Side-chain swaps in an antibody Fv modelled against a Ralstonia DUF995 protein

A methionine sits at the end of a strand, beside a loop histidine, in the site studied here. The target is a DUF995 domain-containing protein from Ralstonia, possibly a single domain of it, and the binder is an antibody Fv. All structures and changes in binding are predictions, not measurements.

Target sequence: MGVALLCVSTVAFAQSEFKHLSAAEIKKAIVGKKLTDGAHWSDKFMPDGTLESIMHGQVQNGRWSVRGGQLCMAYPERKKTAEECYEVWRRGQVLEYRRDGVGIAQGDLVNK

Starting Fv: VH: EVQLVESGGGLVQPGGSLRLSCAASGYNIRYRDTHWVRQAPGKGLEWIGGIDPGRGFKIFSPKFKGRFTISADTSKNTAYLQMNSLRAEDTAVYYCARFPSLIQSSYWGQGTLVTVSS VL: DIQMTQSPSSLSASVGDRVTITCRASSSLSGNLVHWYQQKPGKAPKLLIYSTSNLQSGVPSRFSGSRSGTDFTLTISSLQPEDFATYYCQQWGPSETFGQGTKVEIK

Predicted complex (target, then binder):
């Protein structure tokens, strides 16, 4: 009697871990929305590439784009700050910015 | 493996200046806020301010804005607290720290003592 | 700037007692989060509870945190000898302010 090879697909479980987003998935997730930790910071992503960030109650106006599968943000008003790019990872309505595999910031997506 | 080490404390006269250093190891300070907290002898914890070198952002408690400045040198993985116009009430142990969030643990240095006395 | 008013400033308790420490935020205008720390003399603060109610790894389950409106509470369900220390809340919000501290002493 031959043992049937049961390829047990371990698919079944609801994903509780972060998923690395593609460029298209990043755009779909953030355009027209705000990402915020609810207390400390927020990033609002307008469809025209405008970025409004609030950090400790201080408004920072900037630009966002998606390049090389990463979310890139720049704030022209801050003279010595270069553009910073992040991988975006997602778990439900939670996004996490990562750089070189290290989590930098985490927030909830909200509608405006 | 994450470690924060303060240095630069010591005795200084009123009206003087002192720069404290916070050397980080086990991570890149560009990826995290670094904060300064002090504690006067027998007193509570007092937040001074912080810096996010990656996003180029600084924040201060209103009490300390103007006399103290915070900076970072990412090439040395070090944050700094510059203290000017020091007074006797600035005598304290000074800590540097990373504060916790949903994505990061809390880490504190051992502290460095600053004594302001004539 | 949001103030964190911590109470009581000190308390005396016996081993086995339930201890409750409260921090009140001066404003309810933001979704403020609160961290709780324990500090023993000559040591840096040690994190107990982060983001209001999350137990830090390695911290005993007798510690818990909760919120009602602008009141944040640290509870020690059954005080142990090693819990005699000073406790601080810290706002995680527009500022990073600390409460004034609560010294928990043996009765």
């Amino acid at each position: 009697m031959g043992v049937a090879l049961l390829c047990v697909s371990t698919v079944a479980f609801a994903q509780s871990e972060f998923k690395h987003l593609s460029a298209a998935e990043i755009k779909k997730a953030i355009v027209g929305k705000k990402l915020t930790d609810g207390a400390h910071w927020s990033d609002k992503f307008m469809p025209d590439g405008t970025l409004e960030s609030i950090m400790h109650g201080q408004v920072q106006n900037g630009r966002w784009s998606v390049r090389g599968g990463q979310l890139c943000m720049a704030y022209p008003e801050r003279k010595k700050t270069a553009e910073e790019c992040y991988e975006v990872w997602r778990r439900g309505q939670v996004l996490e910015y990562r750089r070189d595999g290290v989590g930098i910031a985490q927030g909830d997506l909200v509608n405006k | 493996e994450v470690q924060l080490v303060e240095s630069g404390g010591g005795l200084v006269q009123p009206g003087g200046s002192l720069r404290l250093s916070c050397a980080a190891s086990g991570y890149n300070i560009r990826y995290r806020d670094t904060h300064w907290v002090r504690q006067a002898p027998g007193k509570g914890l007092e937040w001074i301010g912080g810096i996010d070198p990656g996003r180029g952002f600084k924040i201060f408690s209103p009490k300390f804005k103007g006399r103290f400045t915070i900076s970072a040198d990412t090439s040395k993985n070090t944050a700094y607290l510059q203290m000017n116009s020091l007074r006797a009430e600035d005598t304290a142990v000074y800590y540097c720290a990373r504060f916790p969030s949903l994505i990061q643990s809390s880490y504190w240095g051992q502290g460095t003592l600053v004594t302001v006395s004539s | 700037d949001i103030q964190m008013t911590q109470s009581p400033s000190s308390l005396s308790a016996s081993v086995g007692d339930r201890v409750t420490i409260t921090c009140r935020a001066s404003s309810s205008l933001s979704g403020n989060l609160v961290h709780w720390y324990q500090q023993k003399p000559g040591k840096a603060p040690k994190l107990l509870i982060y983001s209001t109610s999350n137990l830090q790894s390695g911290v005993p389950s007798r510690f818990s945190g909760s919120r009602s409106g602008t009141d944040f509470t640290l509870t020690i369900s059954s005080l142990q000898p090693e819990d005699f220390a000073t406790y601080y809340c810290q706002q995680w919000g527009p500022s990073e302010t600390f409460g004034q501290g609560t010294k928990v002493e043996i009765k």

Numbering is sequential along each chain. Binder residues carry VH or VL, and all others belong to the target. Initially, CDR-H2 covers the methionine and histidine, M55 and H56, while CDR-H1 and CDR-H3 meet the strand around I104 and CDR-L3 reaches H40. Each candidate is built on the best design so far, the incumbent, and compared with it.

1. VH D33E lengthens a CDR-H1 aspartate that only grazes target H40. Predicted binding is improved, and this candidate becomes the incumbent. The glutamate lies against H56 and hydrogen-bonds to it. The charge is the same, so the extra methylene probably helps by placing the carboxylate better among the target's histidines.

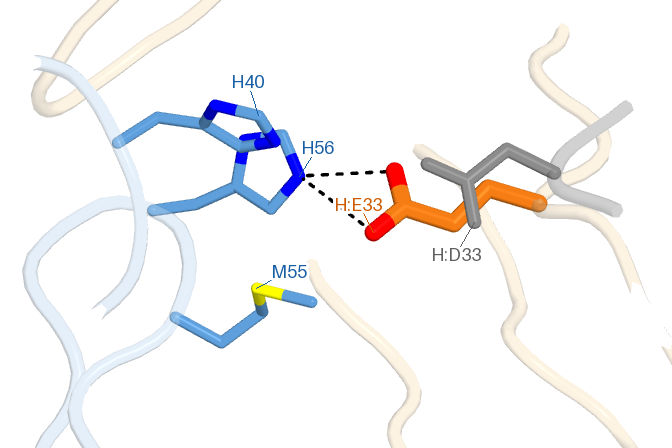
VH D33E near target H40, M55 and H56, with the old side chain gray, the new one orange and target residues blue. Only one of the repeated predictions is pictured each time, with dashes for its possible hydrogen bonds; some don't hold up in repeat predictions, and the text doesn't count them.

2. VH L102Y replaces a CDR-H3 leucine resting against target D37. The candidate is expected to be a much weaker binder and is dropped. The tyrosine meets Q106 instead, and the Fv settles differently on the target, which suggests that the ring is too bulky for the original arrangement.

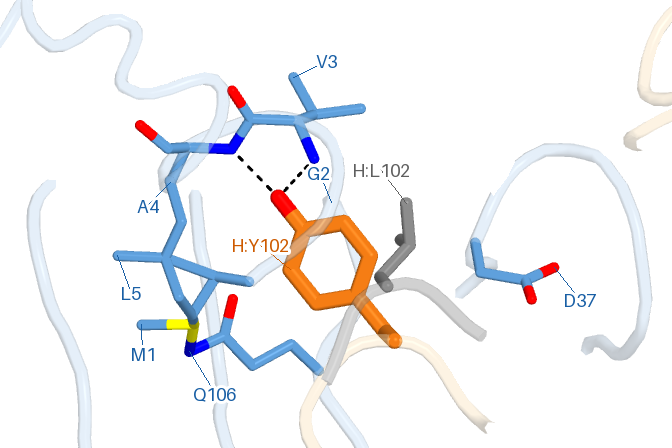
VH L102Y with target D37, Q106 and residues M1 to L5.

3. VH H35F changes a histidine at the end of CDR-H1 that has only marginal contact with target H56. It underperforms badly in silico and is not kept. The complex cannot be modelled reliably, so no contacts explain the loss. This position typically lies near the VH–VL junction, where a larger ring without hydrogen-bonding groups may disturb the loops' support.

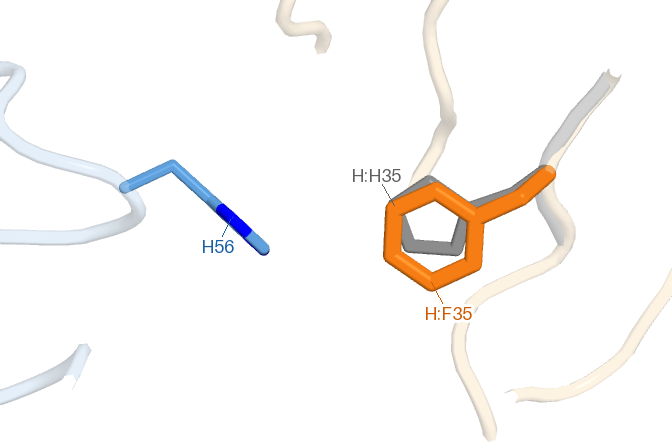
VH H35F, laid onto the earlier design's pose, beside target H56.

4. VH I103L exchanges the CDR-H3 isoleucine lying against target I104 and Q106 for its isomer. Predicted binding is sharply reduced, so isoleucine stays. Leucine merely brushes E96, while VH Y31 loses contact with V102 and VH E33 no longer nestles against H56. With size and hydrophobicity nearly constant, the fit seems to depend on branching close to the backbone.

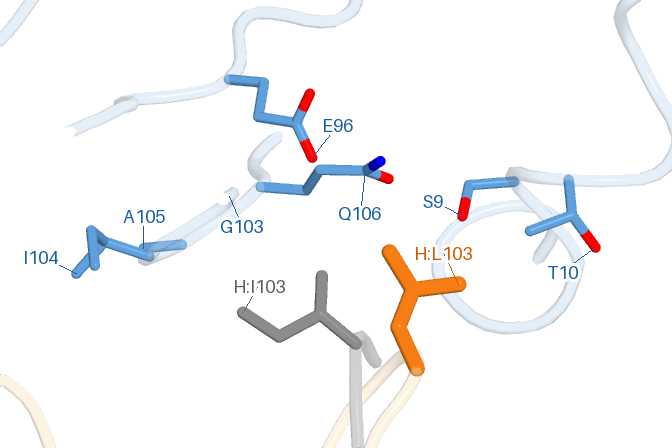
VH I103L with target E96 and the stretch from G103 to Q106.

5. VH R32F and VL W92D are made together. The CDR-H1 arginine hydrogen-bonds to the backbone of target G103, and the CDR-L3 tryptophan covers A39 and H40, with a hydrogen bond to the latter. The pair is expected to help, and both swaps enter the incumbent. The phenylalanine rests on I104, while the aspartate lightly contacts A39, H40 and H56. Nearby, VH Y31 moves its hydrogen bond from D100 to R99, and VH R30 no longer sits close to the like charge of R99. A nonpolar partner for I104 and less positive charge near R99 are plausible benefits, but neither swap can be credited alone.

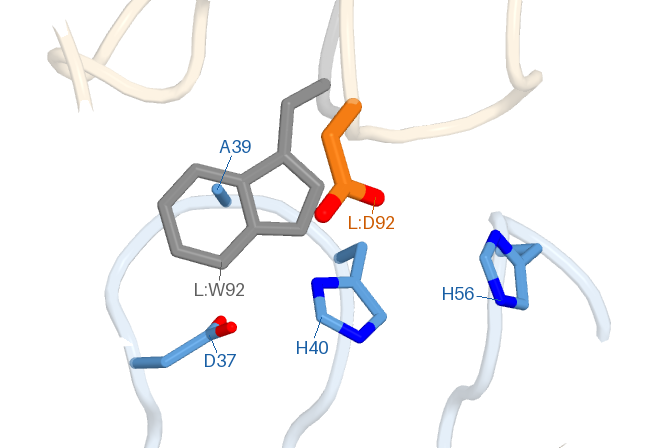
VL W92D with target D37, A39, H40 and H56.

6. VH R55N shortens the CDR-H2 arginine that forms a salt bridge with target D43, lies along M55 and Y75, and hydrogen-bonds to Y75. The swap is expected to hurt severely and is discarded. Of these partners, asparagine retains only M55. It probably lacks both the reach for Y75 and the charge to complement D43.

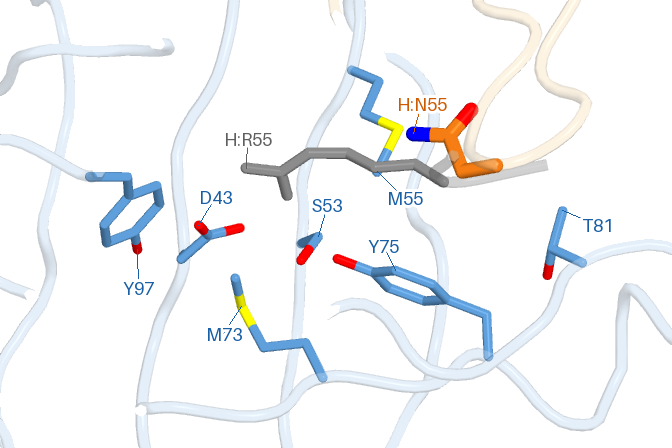
VH R55N with target D43, M55, M73 and Y75.

7. VH F32G removes the CDR-H1 ring resting on target I104. Predicted binding falls steeply, and phenylalanine is retained. Glycine makes no lasting contact, VH Q104 loses its hydrogen bond to the G103 backbone, and VH R30 again approaches R99. Lost nonpolar cover and a more flexible loop are likely causes, although this does not show that phenylalanine beats the original arginine.

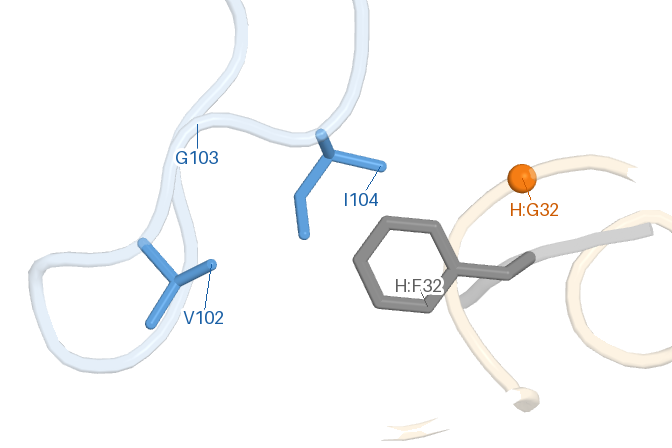
VH F32G beside target V102, G103 and I104.

8. VL L33V trims a CDR-L1 leucine in contact with target A39. Predicted binding is essentially unchanged, and the incumbent stands. Valine also reaches A39, so either aliphatic side chain appears adequate against this small residue.

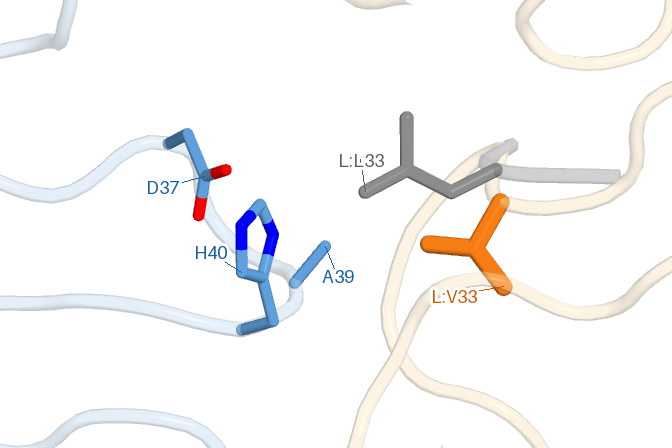
VL L33V with target D37, A39 and H40.

9. VH D52M replaces a CDR-H2 aspartate that just skims target M55. The candidate outperforms the incumbent in silico and takes its place. The new methionine lies against M55, VH E33 now contacts and hydrogen-bonds to H40, and VH R55 gains M73. A flexible, nonpolar side chain probably suits the target's methionine better than a carboxylate, which is costly to shield from water.

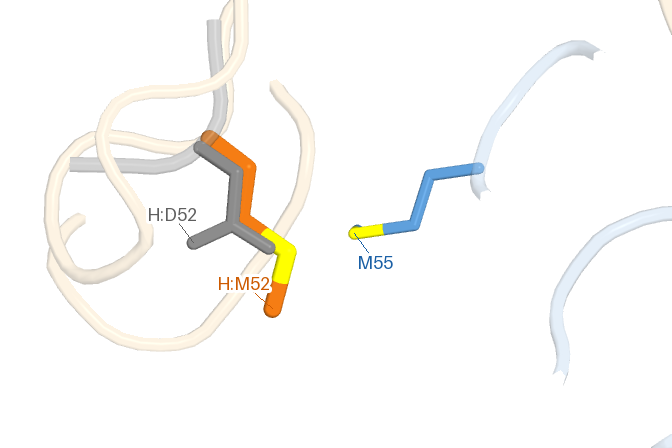
VH D52M beside target M55.

10. VH E33T and VH F57N alter the CDR-H1 glutamate bonded to target H40 and the CDR-H2 phenylalanine covering M55 and Q60. The result is expected to be a weaker binder, and neither swap is kept. Threonine hydrogen-bonds to H56, and asparagine touches M55 and bonds to Q60, but VL E96 loses its hold on H56. The new polar contacts may not repay the lost reach and ring surface, though the two effects cannot be separated.

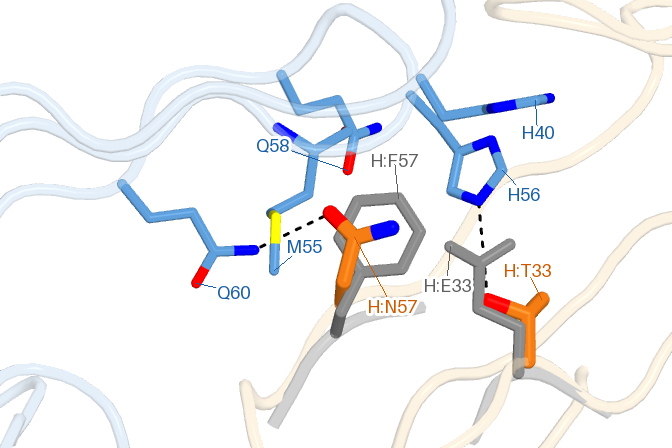
VH E33T and VH F57N with target H40, M55, H56 and Q60.

11. VL P94G removes a CDR-L3 proline in slight contact with target A39, H56 and G57. The candidate performs about as well as the incumbent in silico and is not adopted. Glycine only brushes H56, suggesting that the proline ring contributes little. VH E33 loses H40 and VH R55 loses M73 while other contacts form, so neither pairing seems indispensable.

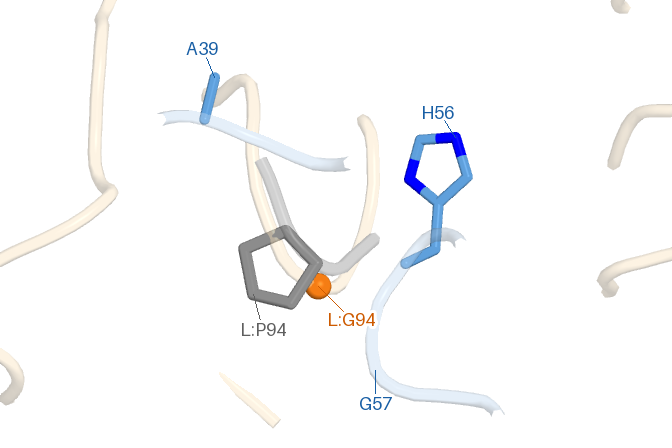
VL P94G with target A39, H56 and G57.

12. VH E33D returns the CDR-H1 glutamate, which lies against target H40 and bonds to it, to the starting aspartate. Predicted binding is greatly reduced, so glutamate remains. Aspartate hydrogen-bonds to H56, while VL L33 and the VL D92 backbone lose their contacts with H40. As with the threonine in candidate 10, a short side chain can bond to H56 in a poorer design. Glutamate's length may let the surrounding loops sit more favorably.

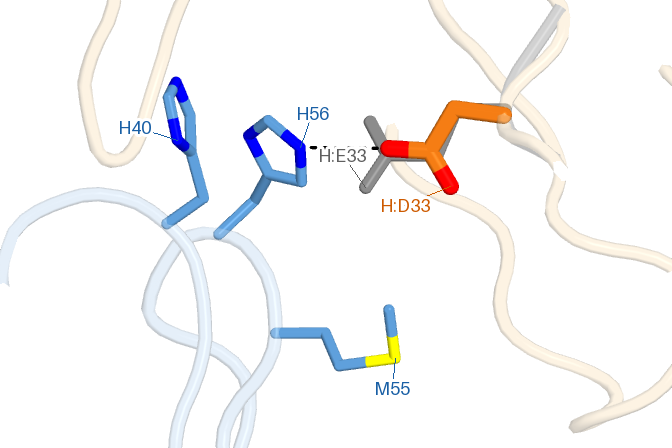
VH E33D with target H40, M55 and H56.

13. VH M52Y and VL G93V enlarge the CDR-H2 methionine against target M55 and a CDR-L3 glycine whose backbone bonds to H40. Together they are expected to make little difference, and neither is carried forward. Tyrosine keeps the M55 contact, and valine lies against A39 and H40. Both positions seem to have room for more bulk, although opposing effects could cancel.

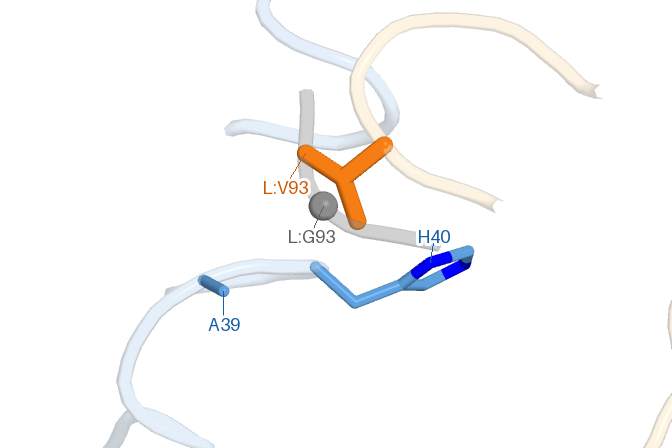
VL G93V beside target A39 and H40.

14. VH L102I alters the CDR-H3 leucine, which in this incumbent only grazes target Q106. Predicted binding holds level, and leucine stays. Isoleucine sits more fully against Q106, while VH Q104 loses a hydrogen bond to the I104 backbone. Tyrosine also reached Q106 in candidate 2, so modest size appears to matter more here than that contact.

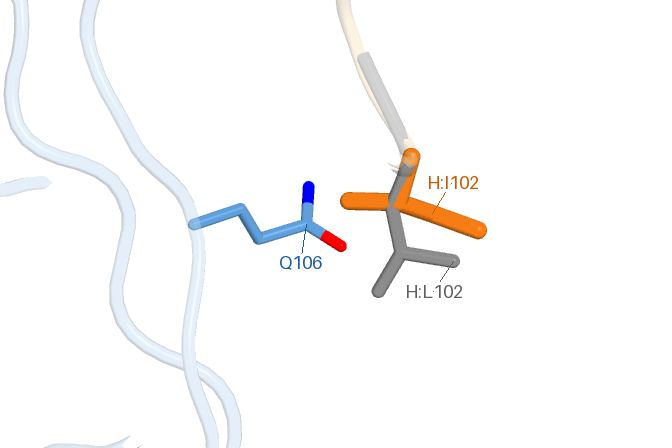
VH L102I beside target Q106.

15. VH F57H puts a smaller, polar ring in place of the CDR-H2 phenylalanine over target M55 and Q60. The candidate underperforms by a wide margin in silico and is set aside. Histidine keeps both partners and adds S53. The losses elsewhere, at H40 and M73, match those tolerated in candidate 11, so the contacts do not explain the drop. Imidazole may simply be too polar a cover for M55.

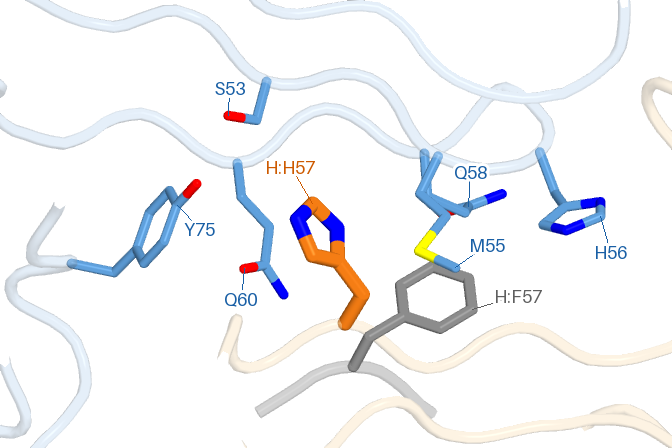
VH F57H with target S53, M55, Q58 and Q60.

16. VL L29E introduces a charge at a CDR-L1 leucine on the fringe of target A39. No clear change in binding is predicted, and the incumbent is retained. Glutamate finds no persistent partner and probably stays in solvent at the edge of the interface.

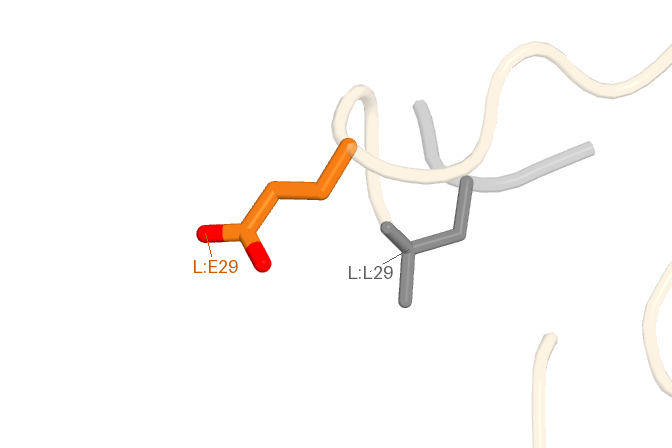
VL L29E, with no target residue near enough to be drawn.

17. VH F57W enlarges the CDR-H2 ring covering target M55 and Q60. The swap is expected to be roughly neutral and is not taken up. Tryptophan spreads over S53 and Q58 as well. Taken with the histidine and asparagine variants, this suggests that a large, mostly nonpolar ring suits the position and that phenylalanine already supplies enough surface.

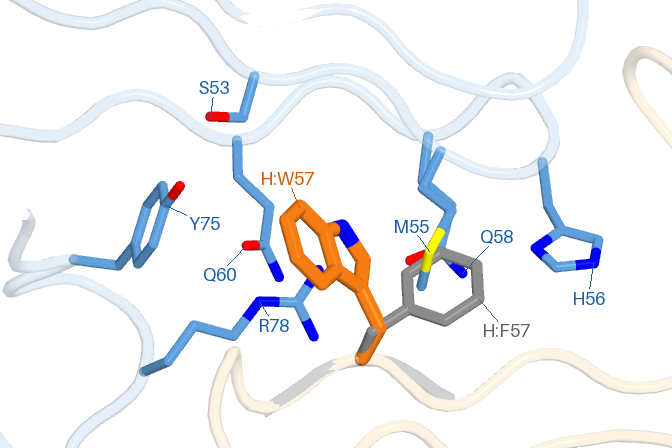
VH F57W with target S53, M55, Q58 and Q60.

18. VH I59Q makes polar a CDR-H2 isoleucine that leans on target H56. Predicted binding is reduced, and isoleucine is kept. Glutamine maintains the contact and adds a hydrogen bond to H56, but that bond probably fails to offset the cost of burying an amide in place of a hydrocarbon.

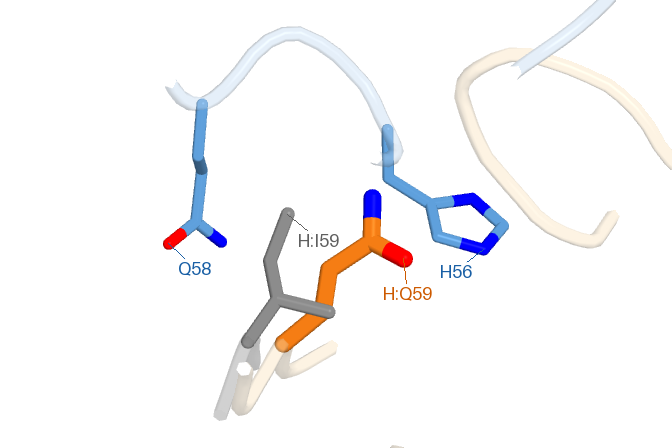
VH I59Q with target H56 and Q58.

The best design overall is candidate 9, which carries VH R32F, VH D33E, VH D52M and VL W92D. Its interface is modelled with confidence, and it is expected to be a much stronger binder than the starting Fv.

Final Fv: VH: EVQLVESGGGLVQPGGSLRLSCAASGYNIRYFETHWVRQAPGKGLEWIGGIMPGRGFKIFSPKFKGRFTISADTSKNTAYLQMNSLRAEDTAVYYCARFPSLIQSSYWGQGTLVTVSS VL: DIQMTQSPSSLSASVGDRVTITCRASSSLSGNLVHWYQQKPGKAPKLLIYSTSNLQSGVPSRFSGSRSGTDFTLTISSLQPEDFATYYCQQDGPSETFGQGTKVEIK

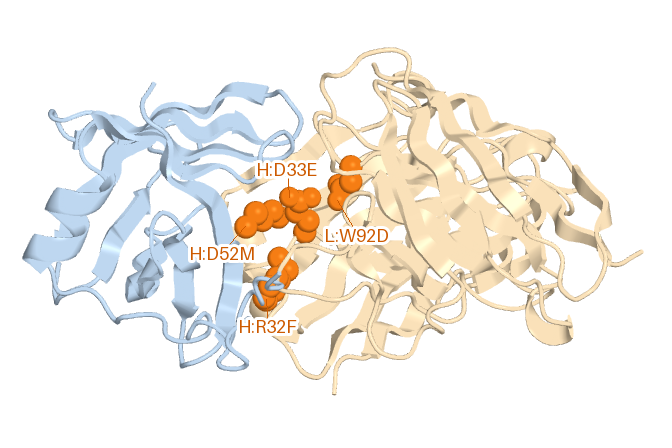
The final complex, with the target pale blue, the binder pale orange and side chains that differ from the start as orange spheres.

The predictions favor a binder that covers two nonpolar patches on the target and complements the polar groups around them. Target M55 is best served by an uncharged residue such as methionine at VH 52 and by phenylalanine or tryptophan at VH 57. Target I104 is met by phenylalanine at VH 32 and, very specifically, isoleucine at VH 103. Between D43 and Y75, the long, positive arginine at VH 55 is strongly preferred to asparagine.

The target's histidines, H40 and H56, favor glutamate at VH 33 and a nonpolar neighbor at VH 59. In the final model VL D92 also hydrogen-bonds to H40 and VL E96 to H56, while VH R30 pairs with E84 and VH Y31 contacts R99, though none of these was varied alone. VL 29, 33 and 94 tolerate the swaps tried.

The predictions argue against tyrosine at VH 102, phenylalanine at VH 35, leucine at VH 103, histidine at VH 57 and shortened side chains at VH 32, 33 or 55. They also caution against giving up nonpolar contact near M55 and H56 merely to gain a hydrogen bond.